Interviewer: This site on an XRE family transcriptional regulator is mostly helical and rich in charged side chains, with a few hydrophobic ones among them. How does an antibody Fv grip such a surface when burying polar groups costs them their water?

The target sequence is: MAKKDERRKNPILIEFAKKVRSRRYELGLTQEKLAEIAEFHVNFIGGIERATRNPSLISIVKLASALKINLRDLIPFK

The starting Fv is: VH: QVQLQQSGDDLVKPGASVKLSCKASGYTFSIYNLDWIKQRPGQGLEWIGRIVPSLGKIYYNEIFKGKATLTVDISSSTAYIQLSSLSSEDSAVYFCARVRFLIASLDYWGQGTSVTVSS VL: DIQMTQSPASLSASVGETVTITCRTSGDEDPPVAWYQQKQGKSPQLLVYNTDDLADGVPSRFSGSGSVTQYTLKISSLQPEDFGNYYCQHFGPGSLTFGGGTKVEIK

The two are predicted to dock like this:
């Protein structure tokens, strides 16, 4: 089930999701705590990490700030 | 080119302490996290803890709190583990390993340091 | 914290066979899983990261897969150099857990 759904996801979103999750883990944060810091609903963080949401530029900037990381390190293509 | 060079093997008495080192080279030390792993003879891998230099944070496996103390000297690119109140259960090989930047994996491992606690 | 159960603890196989090693987790976050090979007397070596990405220099006969609670390492067409111990590994917030290991032996 989950594998077939993921085959339709954008590779950029998949790579972004992996980086967000990895950095969140480095910070020792739950999804709920990251959502609190970034001022998002926890479902938005969950959707990002499952690669089911395509975040806006503003959302990506807020995530990078909350994750204490340069935006360029979070973006997968460079 | 990436290299984690660990200190030499040690034979120690019960109740003593030992401090092991892991010197990193070939990469920007402060960007990558570094983990310590224990392996008893003939047994599996056991995670001890993680040093996160960029955040000044250290995480411990709960079972090693009070046994292991992790420290780091960023200027010399060296991580340390101190093991206290040594007993036979602490006889093991201790590895350091680098956590890949933003990737959840241990991509480079030191050669290991064998600690033997003799009675 | 998240438990990892690795199976089997050991297996015997002939050169040329295909084997599968499994790790199960107690969590539901679908965390990234890594796989390591350790030959006797040596340090572990990374085989697979992010569940299904091969590390540099690892032969294509190795593959990782899985999601949510079950993850597998598959070794197709075993070679003599593939015998040894294999460990899965899971990351969590400020934490890391290894599976118990699988010894792969020559039949």

Designer: It has to replace that water with suitable partners and cover the nonpolar patches. Every structure and effect I describe comes from a model's assessment of the interface, so all are computed rather than measured. H: and L: mark the binder's heavy and light chains, target residues have no prefix, and numbering is sequential along each chain. The parent sequence is the best design so far.

Interviewer: What happens with L:Pro31Leu in CDR-L1 and L:Gly92Phe in CDR-L3?

Designer: The design ranks worse. Originally L:Pro31 grazes Arg21 and Tyr25, and L:Gly92 grazes Tyr25. The model cannot place the mutant reliably. Proline and glycine both influence backbone shape, so either replacement could disturb its loop.

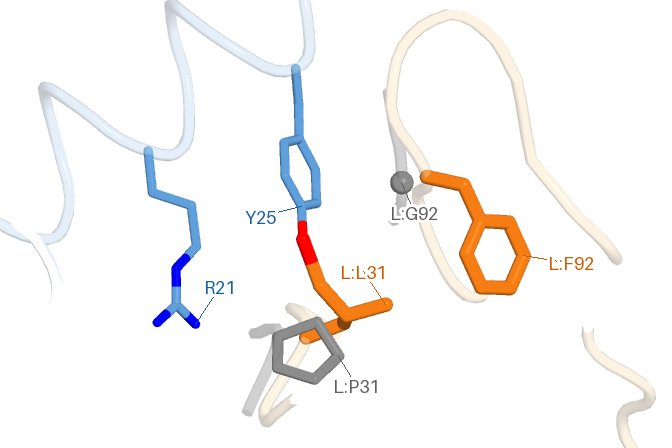
L:Pro31Leu and L:Gly92Phe near Arg21 and Tyr25, with old side chains gray, new ones orange and target residues blue. Here and below, any dashes link polar atoms that lie close in one sampled model; only those that persist from model to model count as bonds in the text.

Interviewer: And L:Asp30Glu in CDR-L1 with L:Asp52Gly in CDR-L2?

Designer: The ranking is about the same, so the parent sequence stays. L:Glu30 keeps the aspartate's hydrogen bond to Arg21, which comes from the binder's backbone and plausibly tolerates a longer side chain. Position L:52 has no lasting target contact either way.

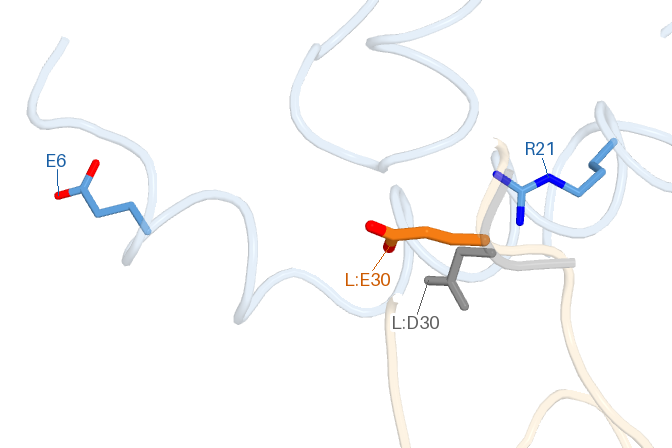
L:Asp30Glu with target Glu6 and Arg21.

Interviewer: What about H:Phe101Ile, in CDR-H3?

Designer: By the model, this design is less likely to bind. The phenylalanine rests against Asp73, while the mutant's placement is uncertain. A branched side chain may not replace that flat ring well in these surroundings.

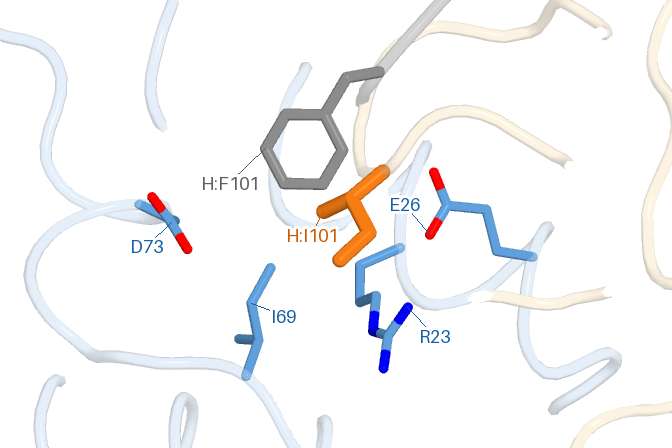
H:Phe101Ile with Arg23, Glu26, Ile69 and Asp73.

Interviewer: How does L:Gly92Thr fare?

Designer: It ranks worse. The glycine only brushes Tyr25, yet replacing it leaves no dependable binding geometry. Together with the earlier phenylalanine design, this suggests that the loop needs glycine's flexibility or small size here.

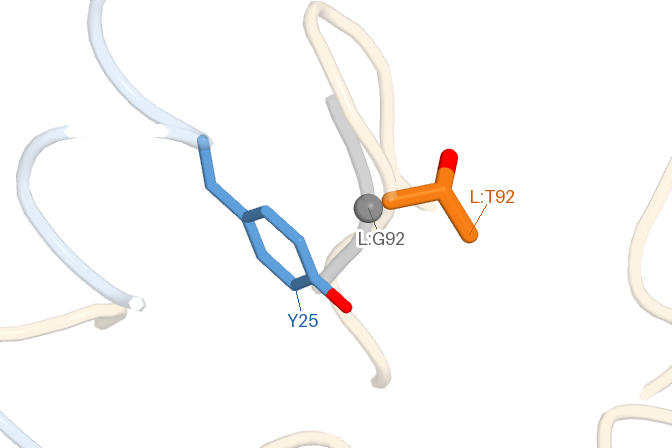
L:Gly92Thr beside Tyr25.

Interviewer: Take L:Glu29Tyr with L:Pro31Lys, both in CDR-L1.

Designer: That pair ranks far worse. L:Glu29 hydrogen-bonds to Tyr25 and, through its backbone, to Arg21, while L:Pro31 lightly touches both. The mutant has no trustworthy pose. Removing an acid and adding a base near Arg21 may be unfavorable, though losing the proline could also matter.

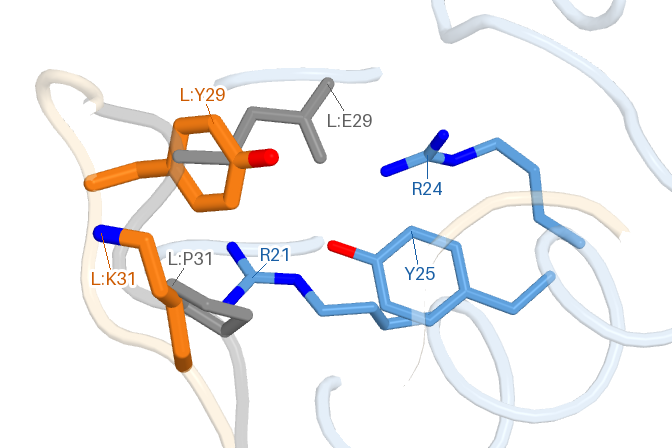
L:Glu29Tyr and L:Pro31Lys, laid onto the earlier design's pose, with Arg21, Arg24 and Tyr25.

Interviewer: In CDR-H2, what do H:Leu55Ile and H:Tyr59Lys do?

Designer: They make binding much less likely, by the model. H:Leu55 lies against Leu27, and H:Tyr59 covers Gly28 while hydrogen-bonding to the backbone of Glu26, Leu27 and Gly28. The new complex is too uncertain to read. Lysine may be a poor substitute for a ring carrying a hydroxyl, but the two mutations cannot be separated.

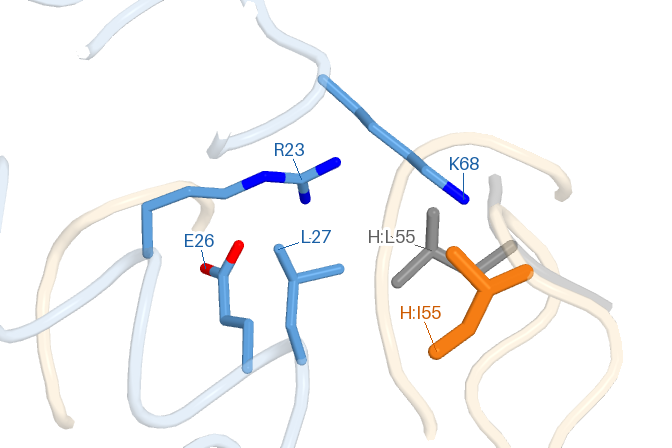
H:Leu55Ile with Arg23, Glu26, Leu27 and Lys68.

Interviewer: What comes of H:Ser54Trp in CDR-H2 with L:Asp53Leu in CDR-L2?

Designer: The ranking falls a long way. H:Ser54 just reaches Arg23, and L:Asp53 forms a salt bridge with Lys18. The model settles on no clear arrangement afterward. Leucine cannot make that salt bridge, and tryptophan may crowd the interface.

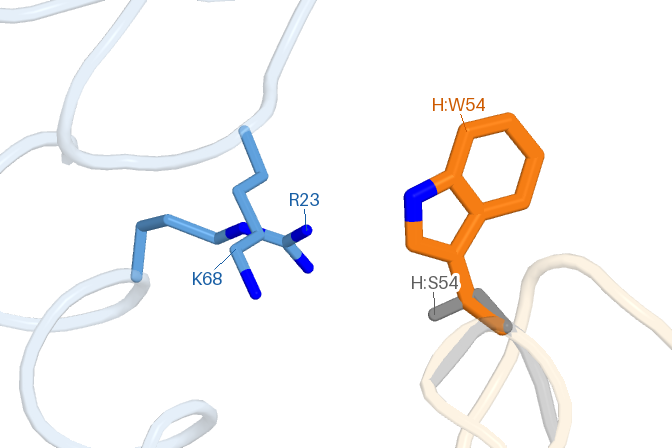
H:Ser54Trp, laid onto the earlier design's pose, with Arg23 and Lys68.

Interviewer: And L:Asn50Lys in CDR-L2 with L:Gly94Gln in CDR-L3?

Designer: This design ranks far worse, so the starting Fv remains the parent sequence. L:Asn50 sits against Lys18, and L:Gly94 makes a backbone-to-backbone hydrogen bond with Tyr25. The mutant cannot be positioned with confidence. Lysine could repel Lys18, or glutamine could distort the loop.

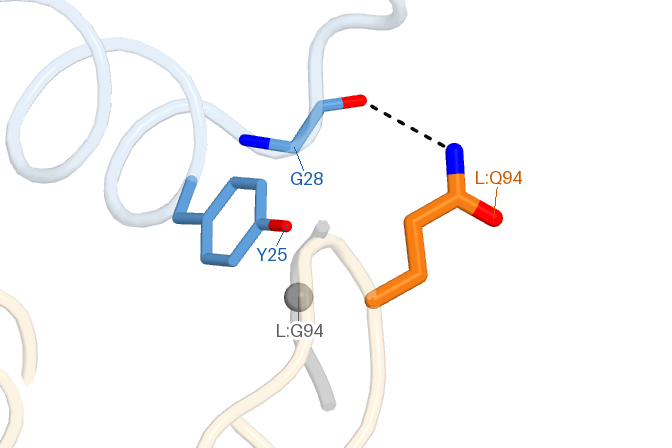
L:Gly94Gln with Tyr25 and Gly28.

Interviewer: What does H:Ile103Phe do in CDR-H3?

Designer: It ranks far better and becomes the parent sequence. The isoleucine offers a backbone hydrogen bond to Ser22. Phenylalanine keeps that, adds one to Glu26, and lays its side chain against Lys18 and Ser22. Lysine's long hydrocarbon stem can make a good surface for a ring, which may explain the gain.

The wider interface shifts too. H:Arg50 bonds to the Glu26 backbone, H:Ser54 meets Lys68, and H:Leu55 reaches Leu29. Meanwhile H:Phe101 leaves Asp73, and the backbone bonds from H:Leu102 to Ser22 and L:Asp30 to Arg21 disappear.

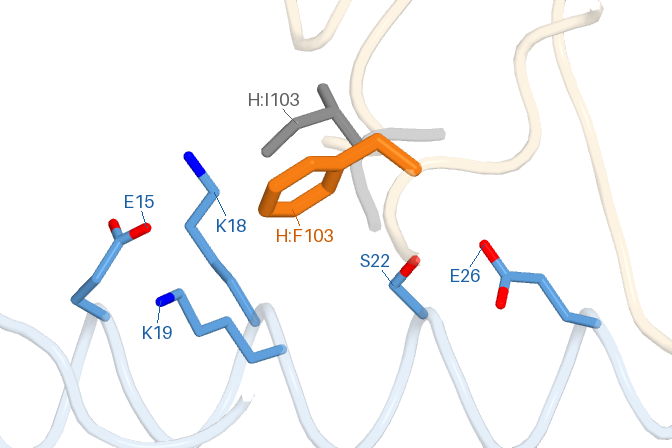
H:Ile103Phe with Glu15, Lys18, Lys19, Ser22 and Glu26.

Interviewer: From there, what about H:Phe101Ile with H:Phe103Val?

Designer: By the model, the pair is far less likely to bind. H:Phe101 now contacts Arg23 and Ile69, and isoleucine keeps only Ile69. H:Val103 merely skims Ser22 and Glu26, without the phenylalanine's packing or backbone bonds. I suspect the lost ring at H:103, although both positions change.

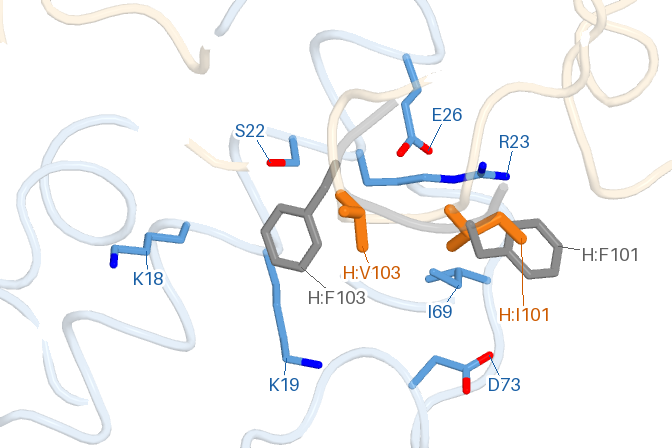
H:Phe103Val and H:Phe101Ile with Lys18, Ser22, Arg23, Glu26 and Ile69.

Interviewer: How about H:Gly56Asp in CDR-H2 with H:Leu102Gly in CDR-H3?

Designer: These also rank far worse. Position H:56 has no stable target contact before or after. H:Leu102 nestles among Lys19, Arg23, Ile69 and Asp73, whereas glycine retains only the backbone bond to Glu26. H:Phe103 also loses its hold on Ser22. Emptying the leucine's space is a plausible cause, though the aspartate could contribute.

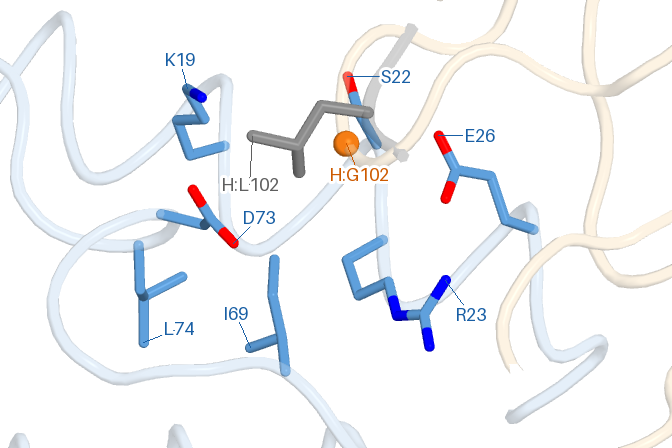
H:Leu102Gly with Lys19, Arg23, Glu26, Ile69 and Asp73.

Interviewer: What is the effect of H:Arg100Gly, in CDR-H3?

Designer: Binding becomes much less likely, by the model. Both residues hardly touch Glu26, so direct contacts do not explain it. Elsewhere, H:Arg50, H:Ser54 and H:Leu55 lose their recently gained contacts, while H:Phe101 returns to Asp73. Perhaps the arginine supports the loop shape that seats the heavy chain.

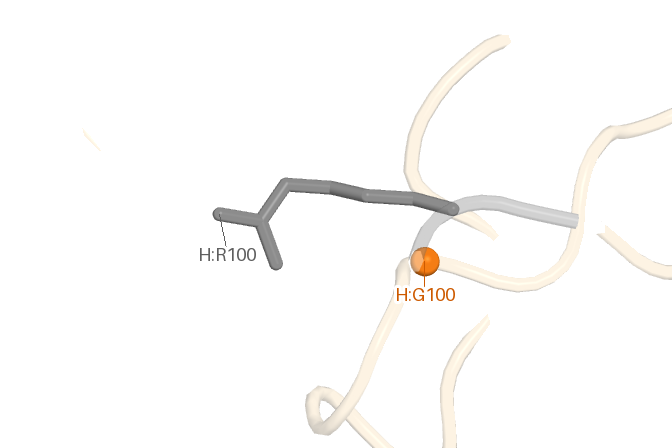
H:Arg100Gly, with no target residue close enough to be drawn.

Interviewer: And H:Ser54Val together with H:Phe101Ile?

Designer: This design ranks better and is the new parent sequence. Valine keeps the serine's contact with Lys68, perhaps suiting its hydrocarbon stem better. H:Ile101 holds Ile69 but gives up Arg23, and the bond from H:Arg50 to Glu26 goes. The contacts show no obvious gain, and neither mutation can take sole credit. H:Phe101Ile alone ranks worse in the starting Fv, so either its effect depends on context or the valine outweighs it.

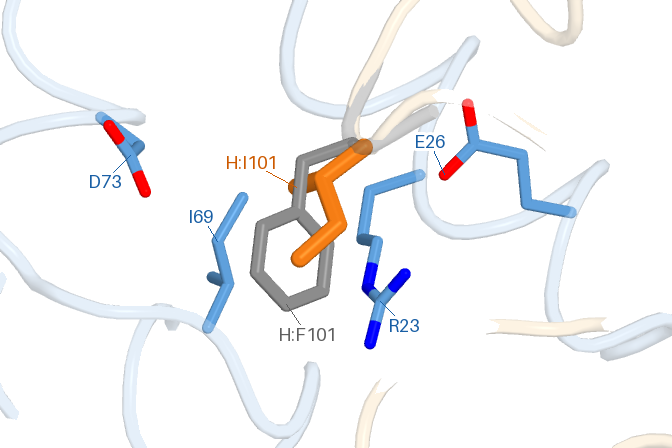
H:Phe101Ile with Arg23, Glu26, Ile69 and Asp73.

Interviewer: Over in CDR-L3, how does L:Phe91Pro do?

Designer: It ranks about level, and the parent sequence stands. The phenylalanine lies against Ser22 and Tyr25, while proline only grazes Tyr25. A hydrogen bond from L:Asn50 to Lys18 also goes. Those contacts apparently add little here.

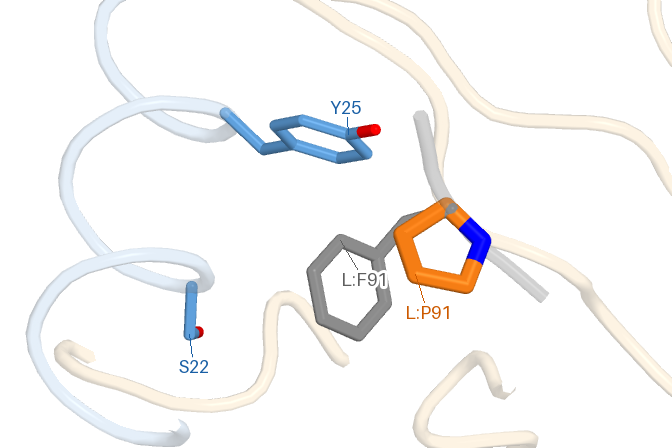
L:Phe91Pro with Ser22 and Tyr25.

Interviewer: And L:Phe91Val?

Designer: By the model, it is about as likely to bind, and it is not kept. Valine likewise trades the ring's contacts for a light touch on Tyr25. A residue can evidently sit in the interface without its bulk being needed.

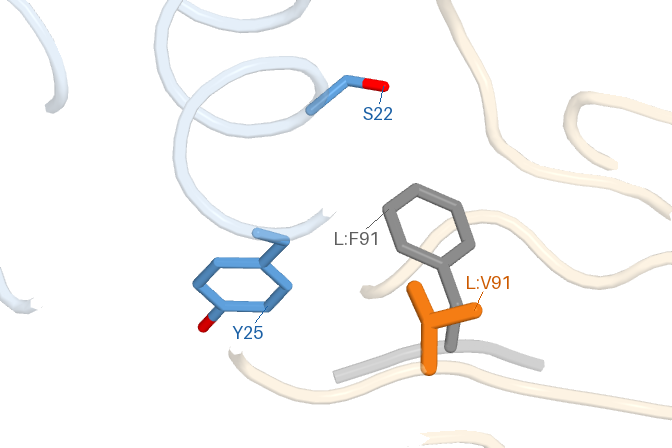
L:Phe91Val with Ser22 and Tyr25.

Interviewer: What happens when H:Phe103Trp accompanies L:Phe91Ala?

Designer: The ranking hardly moves, so neither is carried forward. Tryptophan preserves the phenylalanine's packing and backbone bonds and also reaches Lys19. Alanine leaves Ser22 and just brushes Tyr25. H:Arg50 regains its Glu26 bond as L:Asn50 loses its Lys18 bond. A larger aromatic seems acceptable at H:103, though the mutations could offset each other.

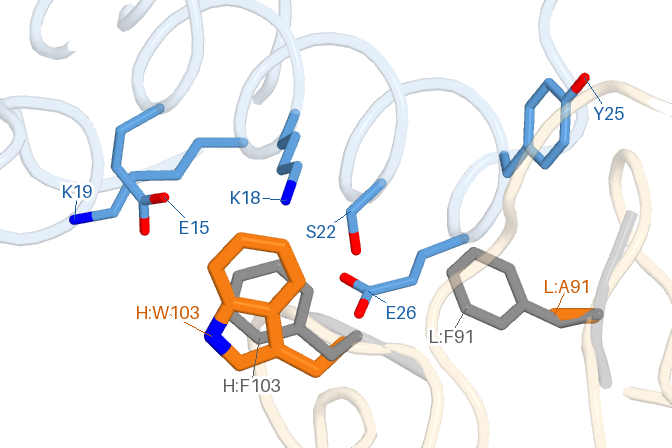
H:Phe103Trp and L:Phe91Ala with Lys18, Lys19, Ser22, Tyr25 and Glu26.

Interviewer: Consider H:Val99Leu in CDR-H3 with L:Pro32Leu in CDR-L1.

Designer: That design ranks worse. Neither original residue touches the target consistently, and the leucines reach Glu26 and Tyr25, respectively. However, H:Phe103 loses its packing against Ser22, and L:Asn50 its bond to Lys18. The added bulk may displace more useful contacts.

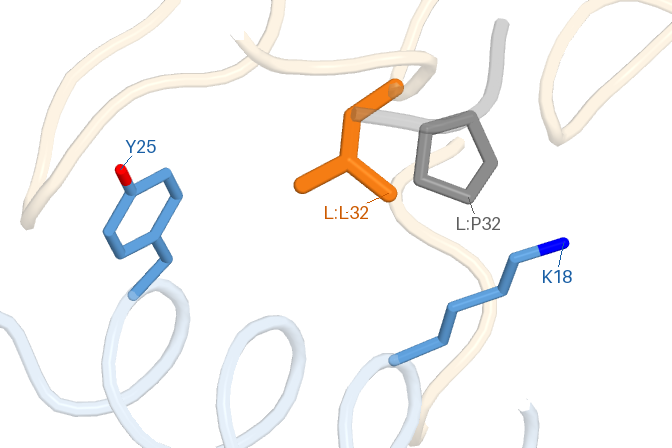
L:Pro32Leu with Lys18 and Tyr25.

Interviewer: What about H:Ile101Ala with H:Phe103Leu?

Designer: The model finds it much less likely to bind. Alanine exchanges the isoleucine's packing against Ile69 for glancing contacts. Leucine only skims Ser22 and Glu26, losing the ring's Lys18 contact and the backbone bonds, and H:Ala104 loses its own bond to Glu26. This resembles the H:Val103 design and suggests that an aliphatic side chain is insufficient, although H:101 changes in both.

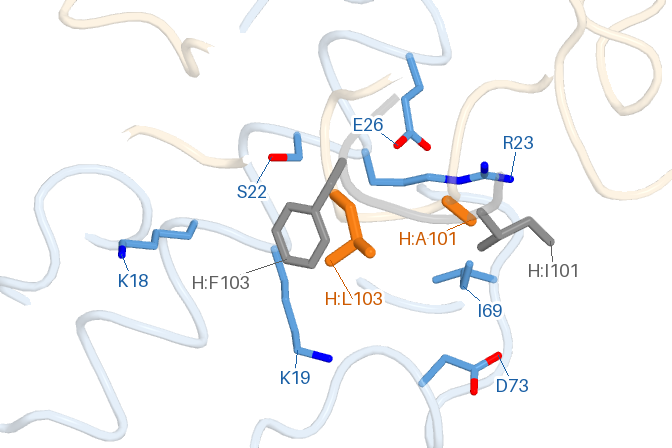
H:Phe103Leu and H:Ile101Ala with Lys18, Ser22, Arg23, Glu26 and Ile69.

Interviewer: Which design comes out best overall?

Designer: The one carrying H:Ser54Val, H:Phe101Ile and H:Ile103Phe, with the light chain unchanged. It ranks far better than the start, and its predicted interface is confident.

Its sequence is: VH: QVQLQQSGDDLVKPGASVKLSCKASGYTFSIYNLDWIKQRPGQGLEWIGRIVPVLGKIYYNEIFKGKATLTVDISSSTAYIQLSSLSSEDSAVYFCARVRILFASLDYWGQGTSVTVSS VL: DIQMTQSPASLSASVGETVTITCRTSGDEDPPVAWYQQKQGKSPQLLVYNTDDLADGVPSRFSGSGSVTQYTLKISSLQPEDFGNYYCQHFGPGSLTFGGGTKVEIK

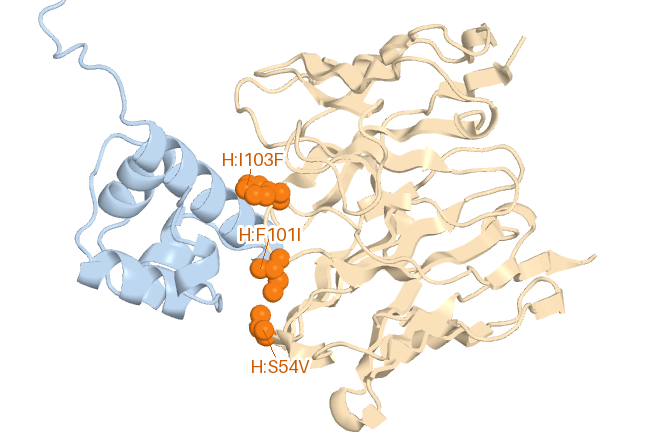
The whole final complex, with the target pale blue, the binder pale orange and side chains that differ from the start as orange spheres.

Interviewer: So what does this target want from a binder?

Designer: The predictions favor a CDR-H3 that combines hydrophobic packing with backbone hydrogen bonds. The clearest preference is an aromatic at H:103, against Lys18 and Ser22. Beside it, H:Leu102 fills the space among Lys19, Arg23, Ile69 and Asp73, and H:Ile101 meets Ile69. The backbone from H:102 through H:104 bonds to Glu26.

Around that core, the favored design has H:Val54 against Lys68, H:Leu55 against Leu27 and Leu29, and H:Tyr59 over Leu27 and Gly28. In the light chain, acidic L:Glu29 pairs with Arg21, polar L:Asn50 bonds to Lys18, and L:Pro93 and L:Gly94 hold Tyr25. Position L:91 accepts smaller residues.

The predictions argue against replacing H:Arg100 with glycine or enlarging L:Gly92, though both make little direct contact. With less certainty, because those mutations come in pairs, they also disfavor shrinking H:102 or H:103, removing acids that face Arg21 and Lys18, and placing lysines beside those basic residues.